The target is an Lrp/AsnC family transcriptional regulator from an uncultured Tateyamaria species, and the sequence used here may be a single domain of the protein.

Target sequence: MLDDVDRRILRHWQSDPSLAPTELAERARVSAGQLARRQAKMRAAGLVHGVQAMIDWAALGYAVEVSLRVTLDKTQGSAFDEFIDAARDVPEVIEIQTFLGRVDVRLSVIARDMAHYQHLYRSRILTLPHISDIEALMHVARIKSDEALPL

Starting design, a 64-residue minibinder: DDPKTVLIRIRAGRENGEKKFFATVLAGKGNRPLRVWFKDIPFDTRIEAFDFAFEKMLWALSIL

The site has two parts: a target strand running from S132 to V140, and a neighboring surface formed by helix residues M114, Y117, Q118, Y121 and R122 with loop residues L126 and I131. The binder's first strand pairs with the target strand through backbone hydrogen bonds, and its first helix lies against the neighboring surface. All structures and binding effects described here come from computation, and none has been measured.

## Trial 1: V36P

Binder residue V36 sits in the third strand and has no consistent contact with the target. What happens when it becomes proline?

Prediction: The edit is neutral in the calculation and is not kept. P36 also stays clear of the target. Proline often disrupts strands, but any cost here does not show in computed binding.

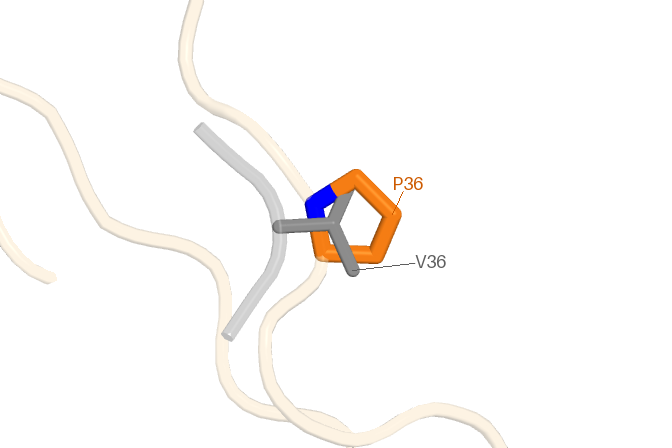
V36P, with no target residue near enough to draw; close-ups show the old side chain in gray, the new one in orange and target residues in blue. Only one of the repeated predictions is pictured each time, with dashes for its possible hydrogen bonds; a bond that most other predictions lack is treated as absent in the text.

## Trial 2: F50K

F50, on the binder's first helix, rests against target residues Y117, Q118, Y121 and R122. How does lysine fare in its place?

Prediction: Computed binding goes down sharply, and the starting design stays. The variant cannot be placed on the target with confidence, so its contacts are unknown. Trading a flat, nonpolar ring for a flexible positive charge near target R122 is a likely cause.

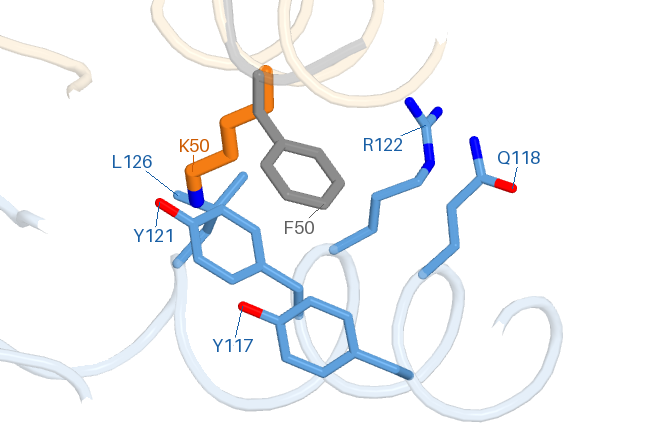
F50K, laid onto the earlier design's pose, with target Y117, Q118, Y121, R122 and L126.

## Trial 3: D1R

The binder's first residue, D1, lies in a loop and only grazes target R142. Does reversing its charge matter?

Prediction: Predicted affinity is about unchanged, and the edit is dropped. R1 brushes target I143 instead, and binder I47 picks up a contact with target R122. The chain end is probably too loosely engaged for its charge to count.

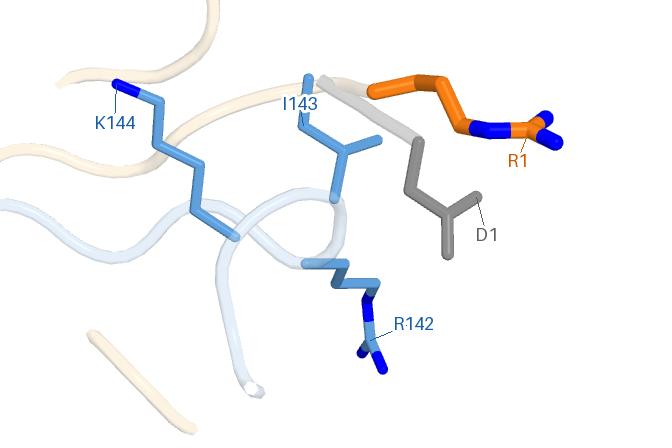
D1R with target R142, I143 and K144.

## Trial 4: I8T

I8, in the binder's first strand, is hydrogen-bonded backbone to backbone with target A136. What does threonine do here?

Prediction: The result is a large predicted gain, and I8T is carried forward. T8 keeps the backbone pairing with A136, while binder L7 loses its contact with target L137, so the contacts do not explain the gain. Threonine retains the branching near the backbone that suits strands but is smaller and more polar than isoleucine, which may let the two chains fit together more easily.

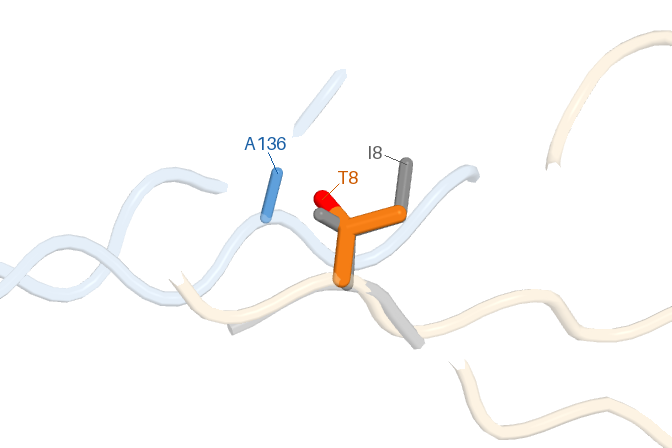
I8T with target A136.

## Trial 5: T8F

The best design so far has T8 paired with target A136. How does the position respond to phenylalanine?

Prediction: Predicted affinity falls steeply, and T8 stays. The calculation finds no reliable arrangement for the complex. Taken with the previous trial, this suggests that space opposite A136 is limited and that a ring interferes with strand pairing.

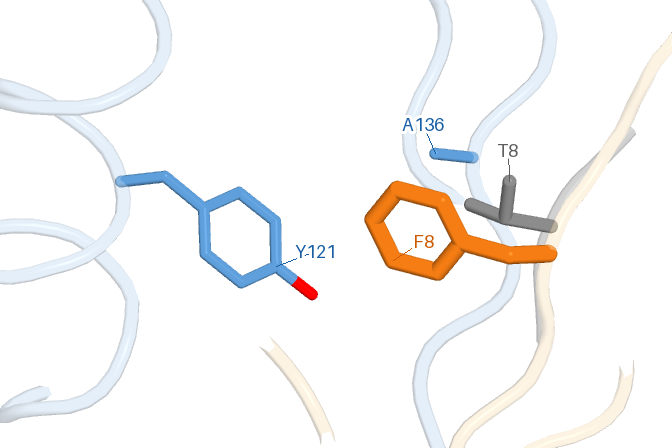
T8F with target Y121 and A136.

## Trial 6: F50Y

In the best design so far, binder F50 contacts target Q118, Y121 and R122. What follows from adding a hydroxyl to its ring?

Prediction: F50Y is predicted to be deleterious and is not kept. Y50 hydrogen-bonds to target Y117 and lies against Y121, L126 and I134, giving up Q118 and R122. Elsewhere, binder M57 loses target M114 and binder L7 regains target L137. The hydroxyl seems to shift the ring into a less suitable position, a cost the new hydrogen bond does not repay.

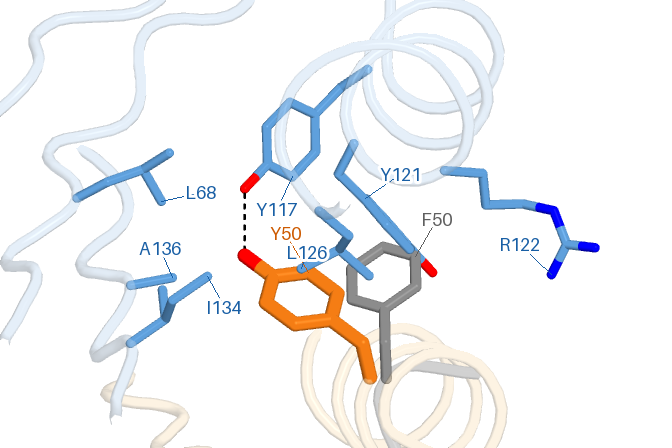
F50Y with target L68, Y117, Y121, R122, L126, I134 and A136.

## Trial 7: V6T

V6, in the binder's first strand, pairs its backbone with target M138. What is the effect of threonine, which has nearly the same shape?

Prediction: Computed binding goes up, and V6T joins I8T in the best design so far. The pairing with M138 remains and no new contact appears, which leaves the cause uncertain. Exchanging a methyl for a hydroxyl may suit a partly exposed position while preserving its preference for a strand.

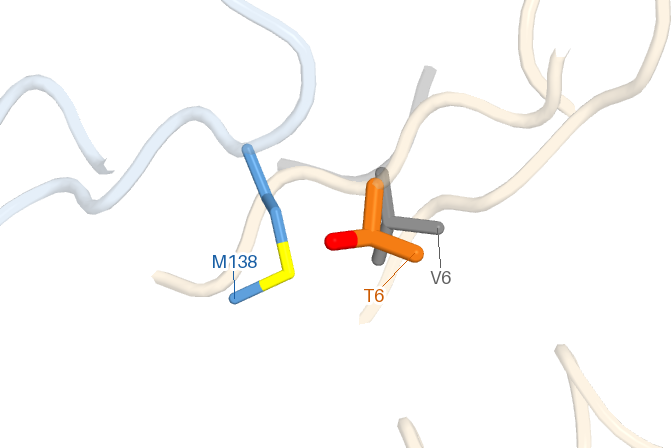
V6T with target M138.

## Trial 8: F50I

Binder F50 still sits against target Q118, Y121 and R122. How does isoleucine, nonpolar but without a ring, compare?

Prediction: The edit is strongly disfavored by the calculation, so F50 remains. I50 touches target Y121 and L126 but no longer Q118 or R122, and binder A12 loses its packing against target S132. Hydrophobicity alone appears insufficient, perhaps because a short, branched side chain cannot cover the same surface.

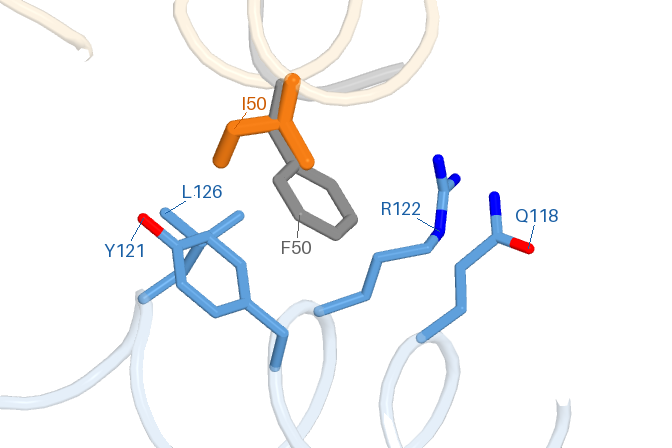
F50I with target Q118, Y121, R122 and L126.

## Trial 9: T8F

Binder T8 keeps its backbone pairing with target A136, and the strand now also carries V6T. What does phenylalanine do in this setting?

Prediction: Again there is a large predicted loss, and the edit is discarded. As before, the model cannot settle on a trustworthy complex, consistent with too little room for a ring.

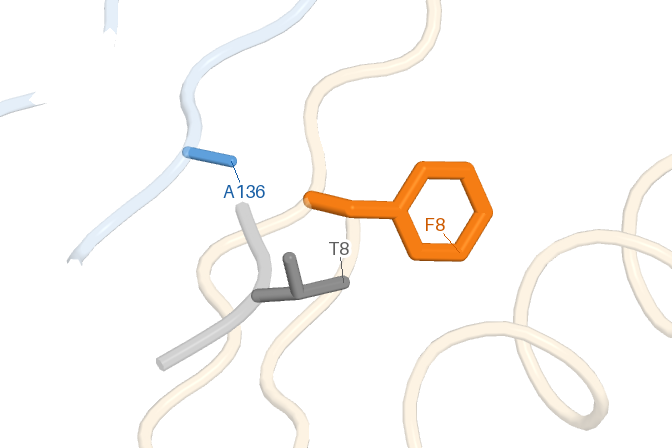
T8F, laid onto the earlier design's pose, with target A136.

## Trial 10: D51L

D51, on the binder's first helix, forms a salt bridge with target R122. What happens with leucine there?

Prediction: Predicted affinity falls, and D51 is retained. L51 makes only glancing contact with target Q118 and R122. Binder I47 gains a contact with R122, while binder A12 loses its packing against target S132. The likely cost is the missing salt bridge, which an uncharged side chain cannot supply.

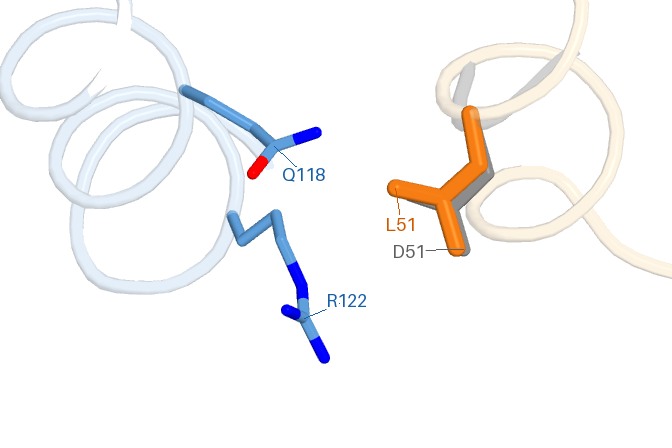
D51L with target Q118 and R122.

## Trial 11: A12S

Binder A12, in the first strand, nestles against target S132, and its backbone hydrogen-bonds to both S132 and D133. Does serine make a difference?

Prediction: A12S is predicted to be neutral and is left out. S12 keeps the backbone pairing and adds hydrogen bonds to S132, but loses the packing there and the bond to D133. These changes may roughly cancel, especially since a hydroxyl must give up water to bond with the target.

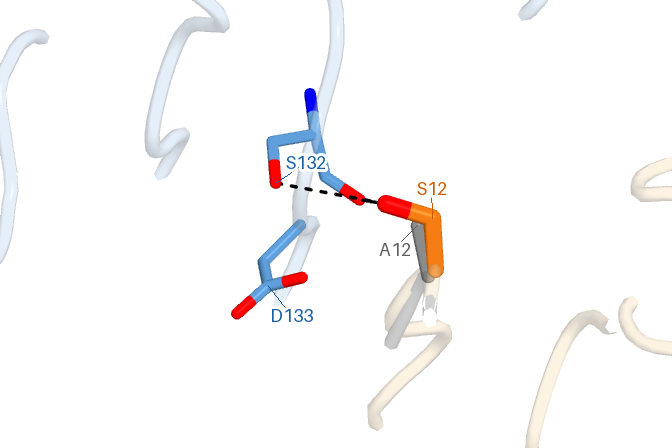
A12S with target S132 and D133.

## Trial 12: E55N

E55, on the binder's first helix, lightly touches target Q118. How does the shorter, uncharged asparagine fare?

Prediction: Computed binding hardly moves, and E55 stays. N55 has no lasting contact with the target. Binder T5 gains a hydrogen bond to the backbone of target M138 and binder R9 leans on target D133, while the bonds from binder A12 to D133 and binder R46 to target S132 disappear. Position 55 seems peripheral.

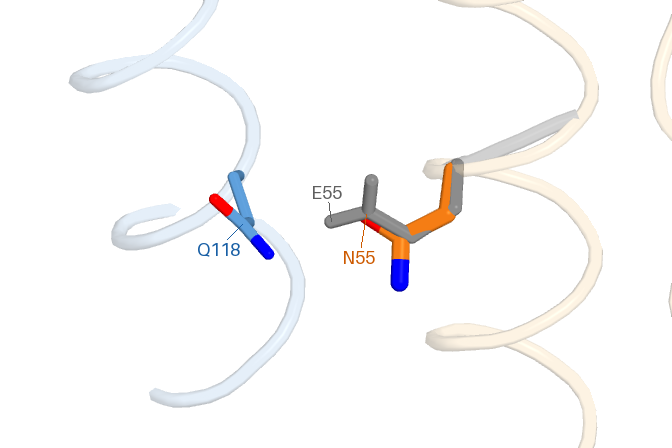
E55N with target Q118.

## Trial 13: P3R

P3 lies in the loop before the binder's first strand, without a regular target contact. What does arginine do there?

Prediction: The calculation shows no real preference, and the edit is not adopted. R3 skims target H139 and A141, apparently too lightly to contribute.

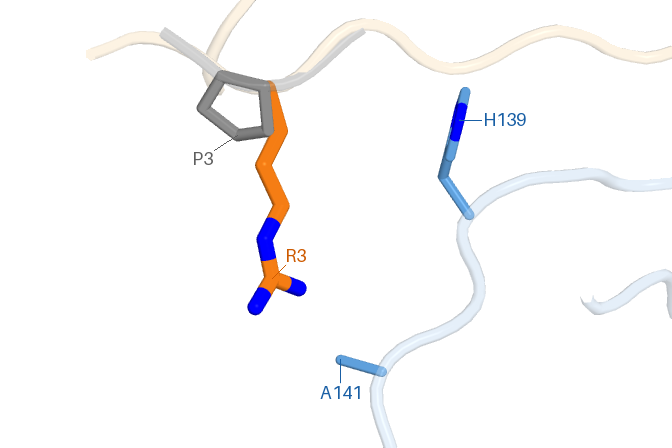
P3R with target H139 and A141.

## Trial 14: F50H

Binder F50 contacts target Q118, Y121 and R122. What happens with histidine, a smaller and more polar ring?

Prediction: Computed binding drops a long way, and F50 is kept. Like isoleucine, H50 touches target Y121 and L126 while losing Q118 and R122. With lysine and tyrosine also disfavored, the position appears to need phenylalanine's particular combination of size, flatness and nonpolar surface.

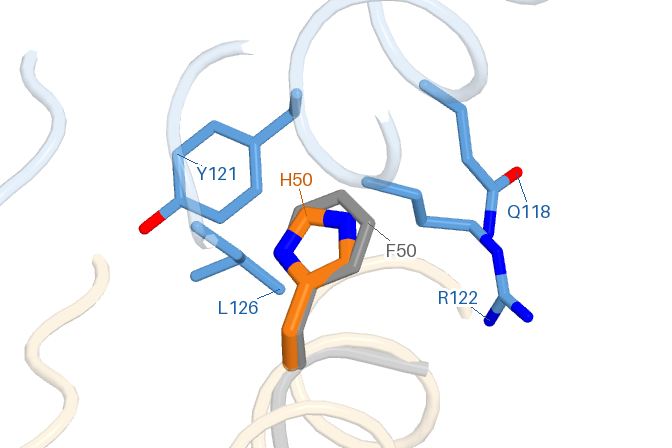
F50H with target Q118, Y121, R122 and L126.

## Trial 15: R9A

R9, in the binder's first strand, makes salt bridges with target D133 and E135, rests against E135, and lies close to the positively charged target R102. What comes of shortening it to alanine?

Prediction: R9A is predicted to be beneficial and is carried forward with V6T + I8T. A9 still touches E135. Along the strand, binder K4 recovers its backbone pairing with target V140, and binder T5 hydrogen-bonds to and lies against target H139, though binder A12 loses its packing against target S132. Relief from repulsion by R102, together with a better-seated strand, may outweigh the lost salt bridges.

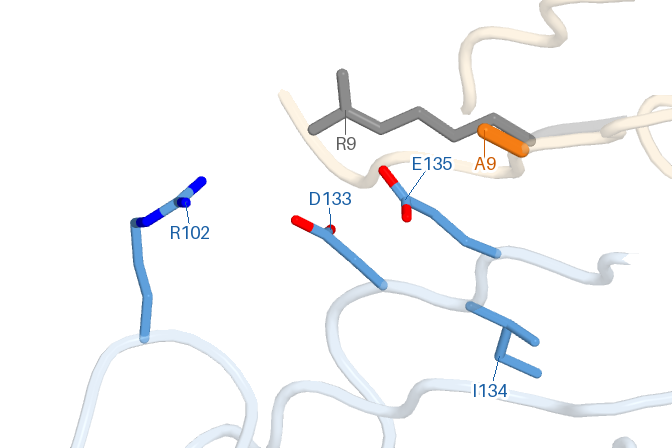
R9A with target R102, D133, I134 and E135.

## Trial 16: P3R

In the best design so far, binder P3 now just reaches target V140. How does arginine behave in this background?

Prediction: This time the edit brings a predicted loss, and P3 stays. R3 again skims target H139 and A141, but the K4 pairing with V140 and the T5 contacts with H139 vanish. Proline's rigidity may support these contacts, which were absent in trial 13 and so could not be lost then.

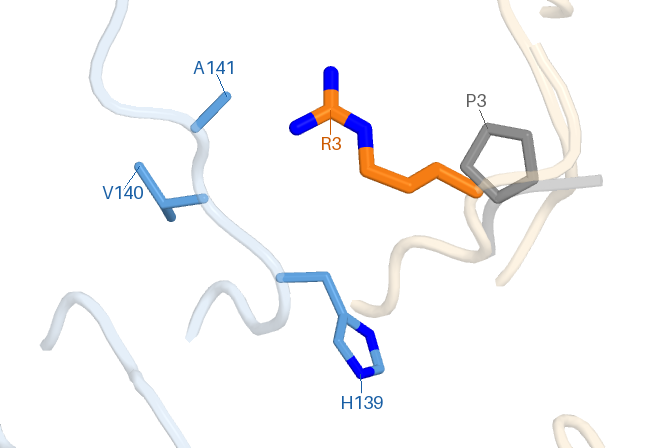
P3R with target H139, V140 and A141.

## Trial 17: D2N

Binder D2, in the same loop, makes no sustained contact with the target. Does removing its charge have an effect?

Prediction: D2N is disfavored by the calculation and is not kept. N2 has no stable contact either, and binder T5 stops resting against target H139. The contacts offer little explanation, though weaker long-range attraction to target R142 is possible.

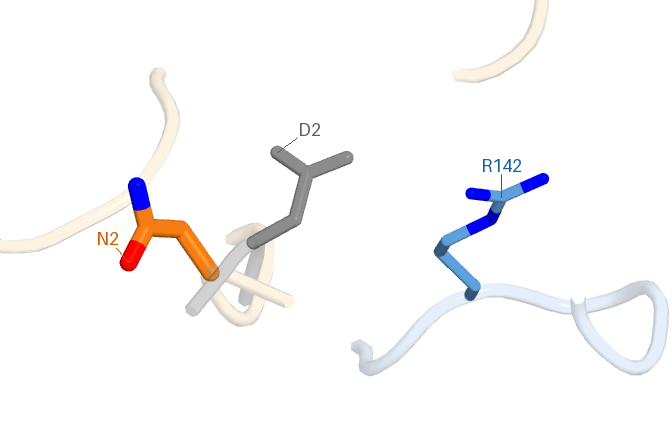
D2N with target R142.

## Trial 18: L58W

L58, on the binder's first helix, sits against target M114. What does the larger tryptophan do?

Prediction: Computed binding goes down, and L58 remains. W58 still contacts M114, and binder L7 regains target L137. The ring finds no additional partner, so its bulk may simply be harder to accommodate.

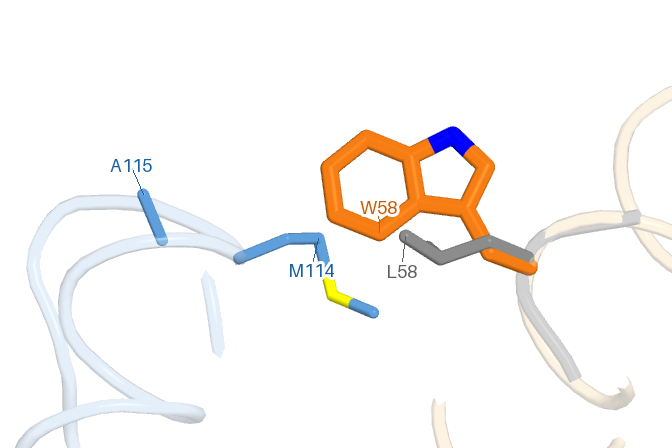
L58W with target M114 and A115.

## What this target wants from a binder

The best design overall is V6T + I8T + R9A, with a confidently modelled interface and a large predicted gain over the start.

Final sequence: DDPKTTLTAIRAGRENGEKKFFATVLAGKGNRPLRVWFKDIPFDTRIEAFDFAFEKMLWALSIL

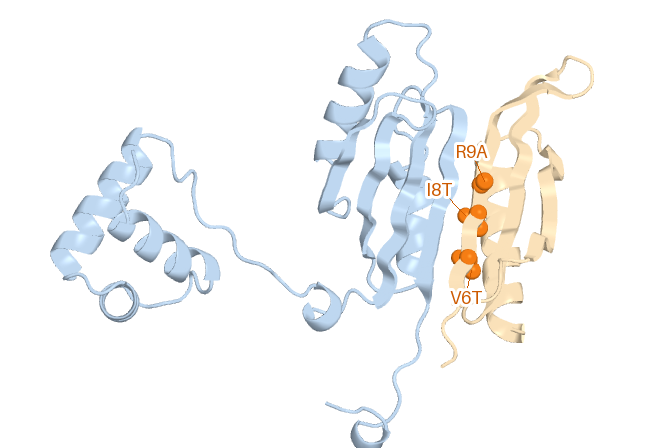
The whole final complex, with the target in pale blue, the binder in pale orange and the side chains that differ from the start as orange spheres.

The predictions favor a binder strand whose backbone, at positions 4, 6, 8, 10 and 12, pairs with target V140, M138, A136, I134 and S132. Compact side chains do well along it: threonine at 6 and especially at 8, and alanine at 9, near target R102. Alanine and serine are about equal at 12. Ahead of the strand, the calculation prefers keeping D2 and, once R9A is present, P3.

On the binder helix, the predictions favor phenylalanine at 50 against target Q118, Y121 and R122, aspartate at 51 to pair with R122, and leucine at 58 against M114. Binder R46, F54, M57 and L61 also contact the target, but their alternatives are untested.

The calculation argues against phenylalanine at 8, tryptophan at 58, leucine at 51, and every replacement tried for F50. The edits at 1, 36 and 55 leave predicted binding about where it was.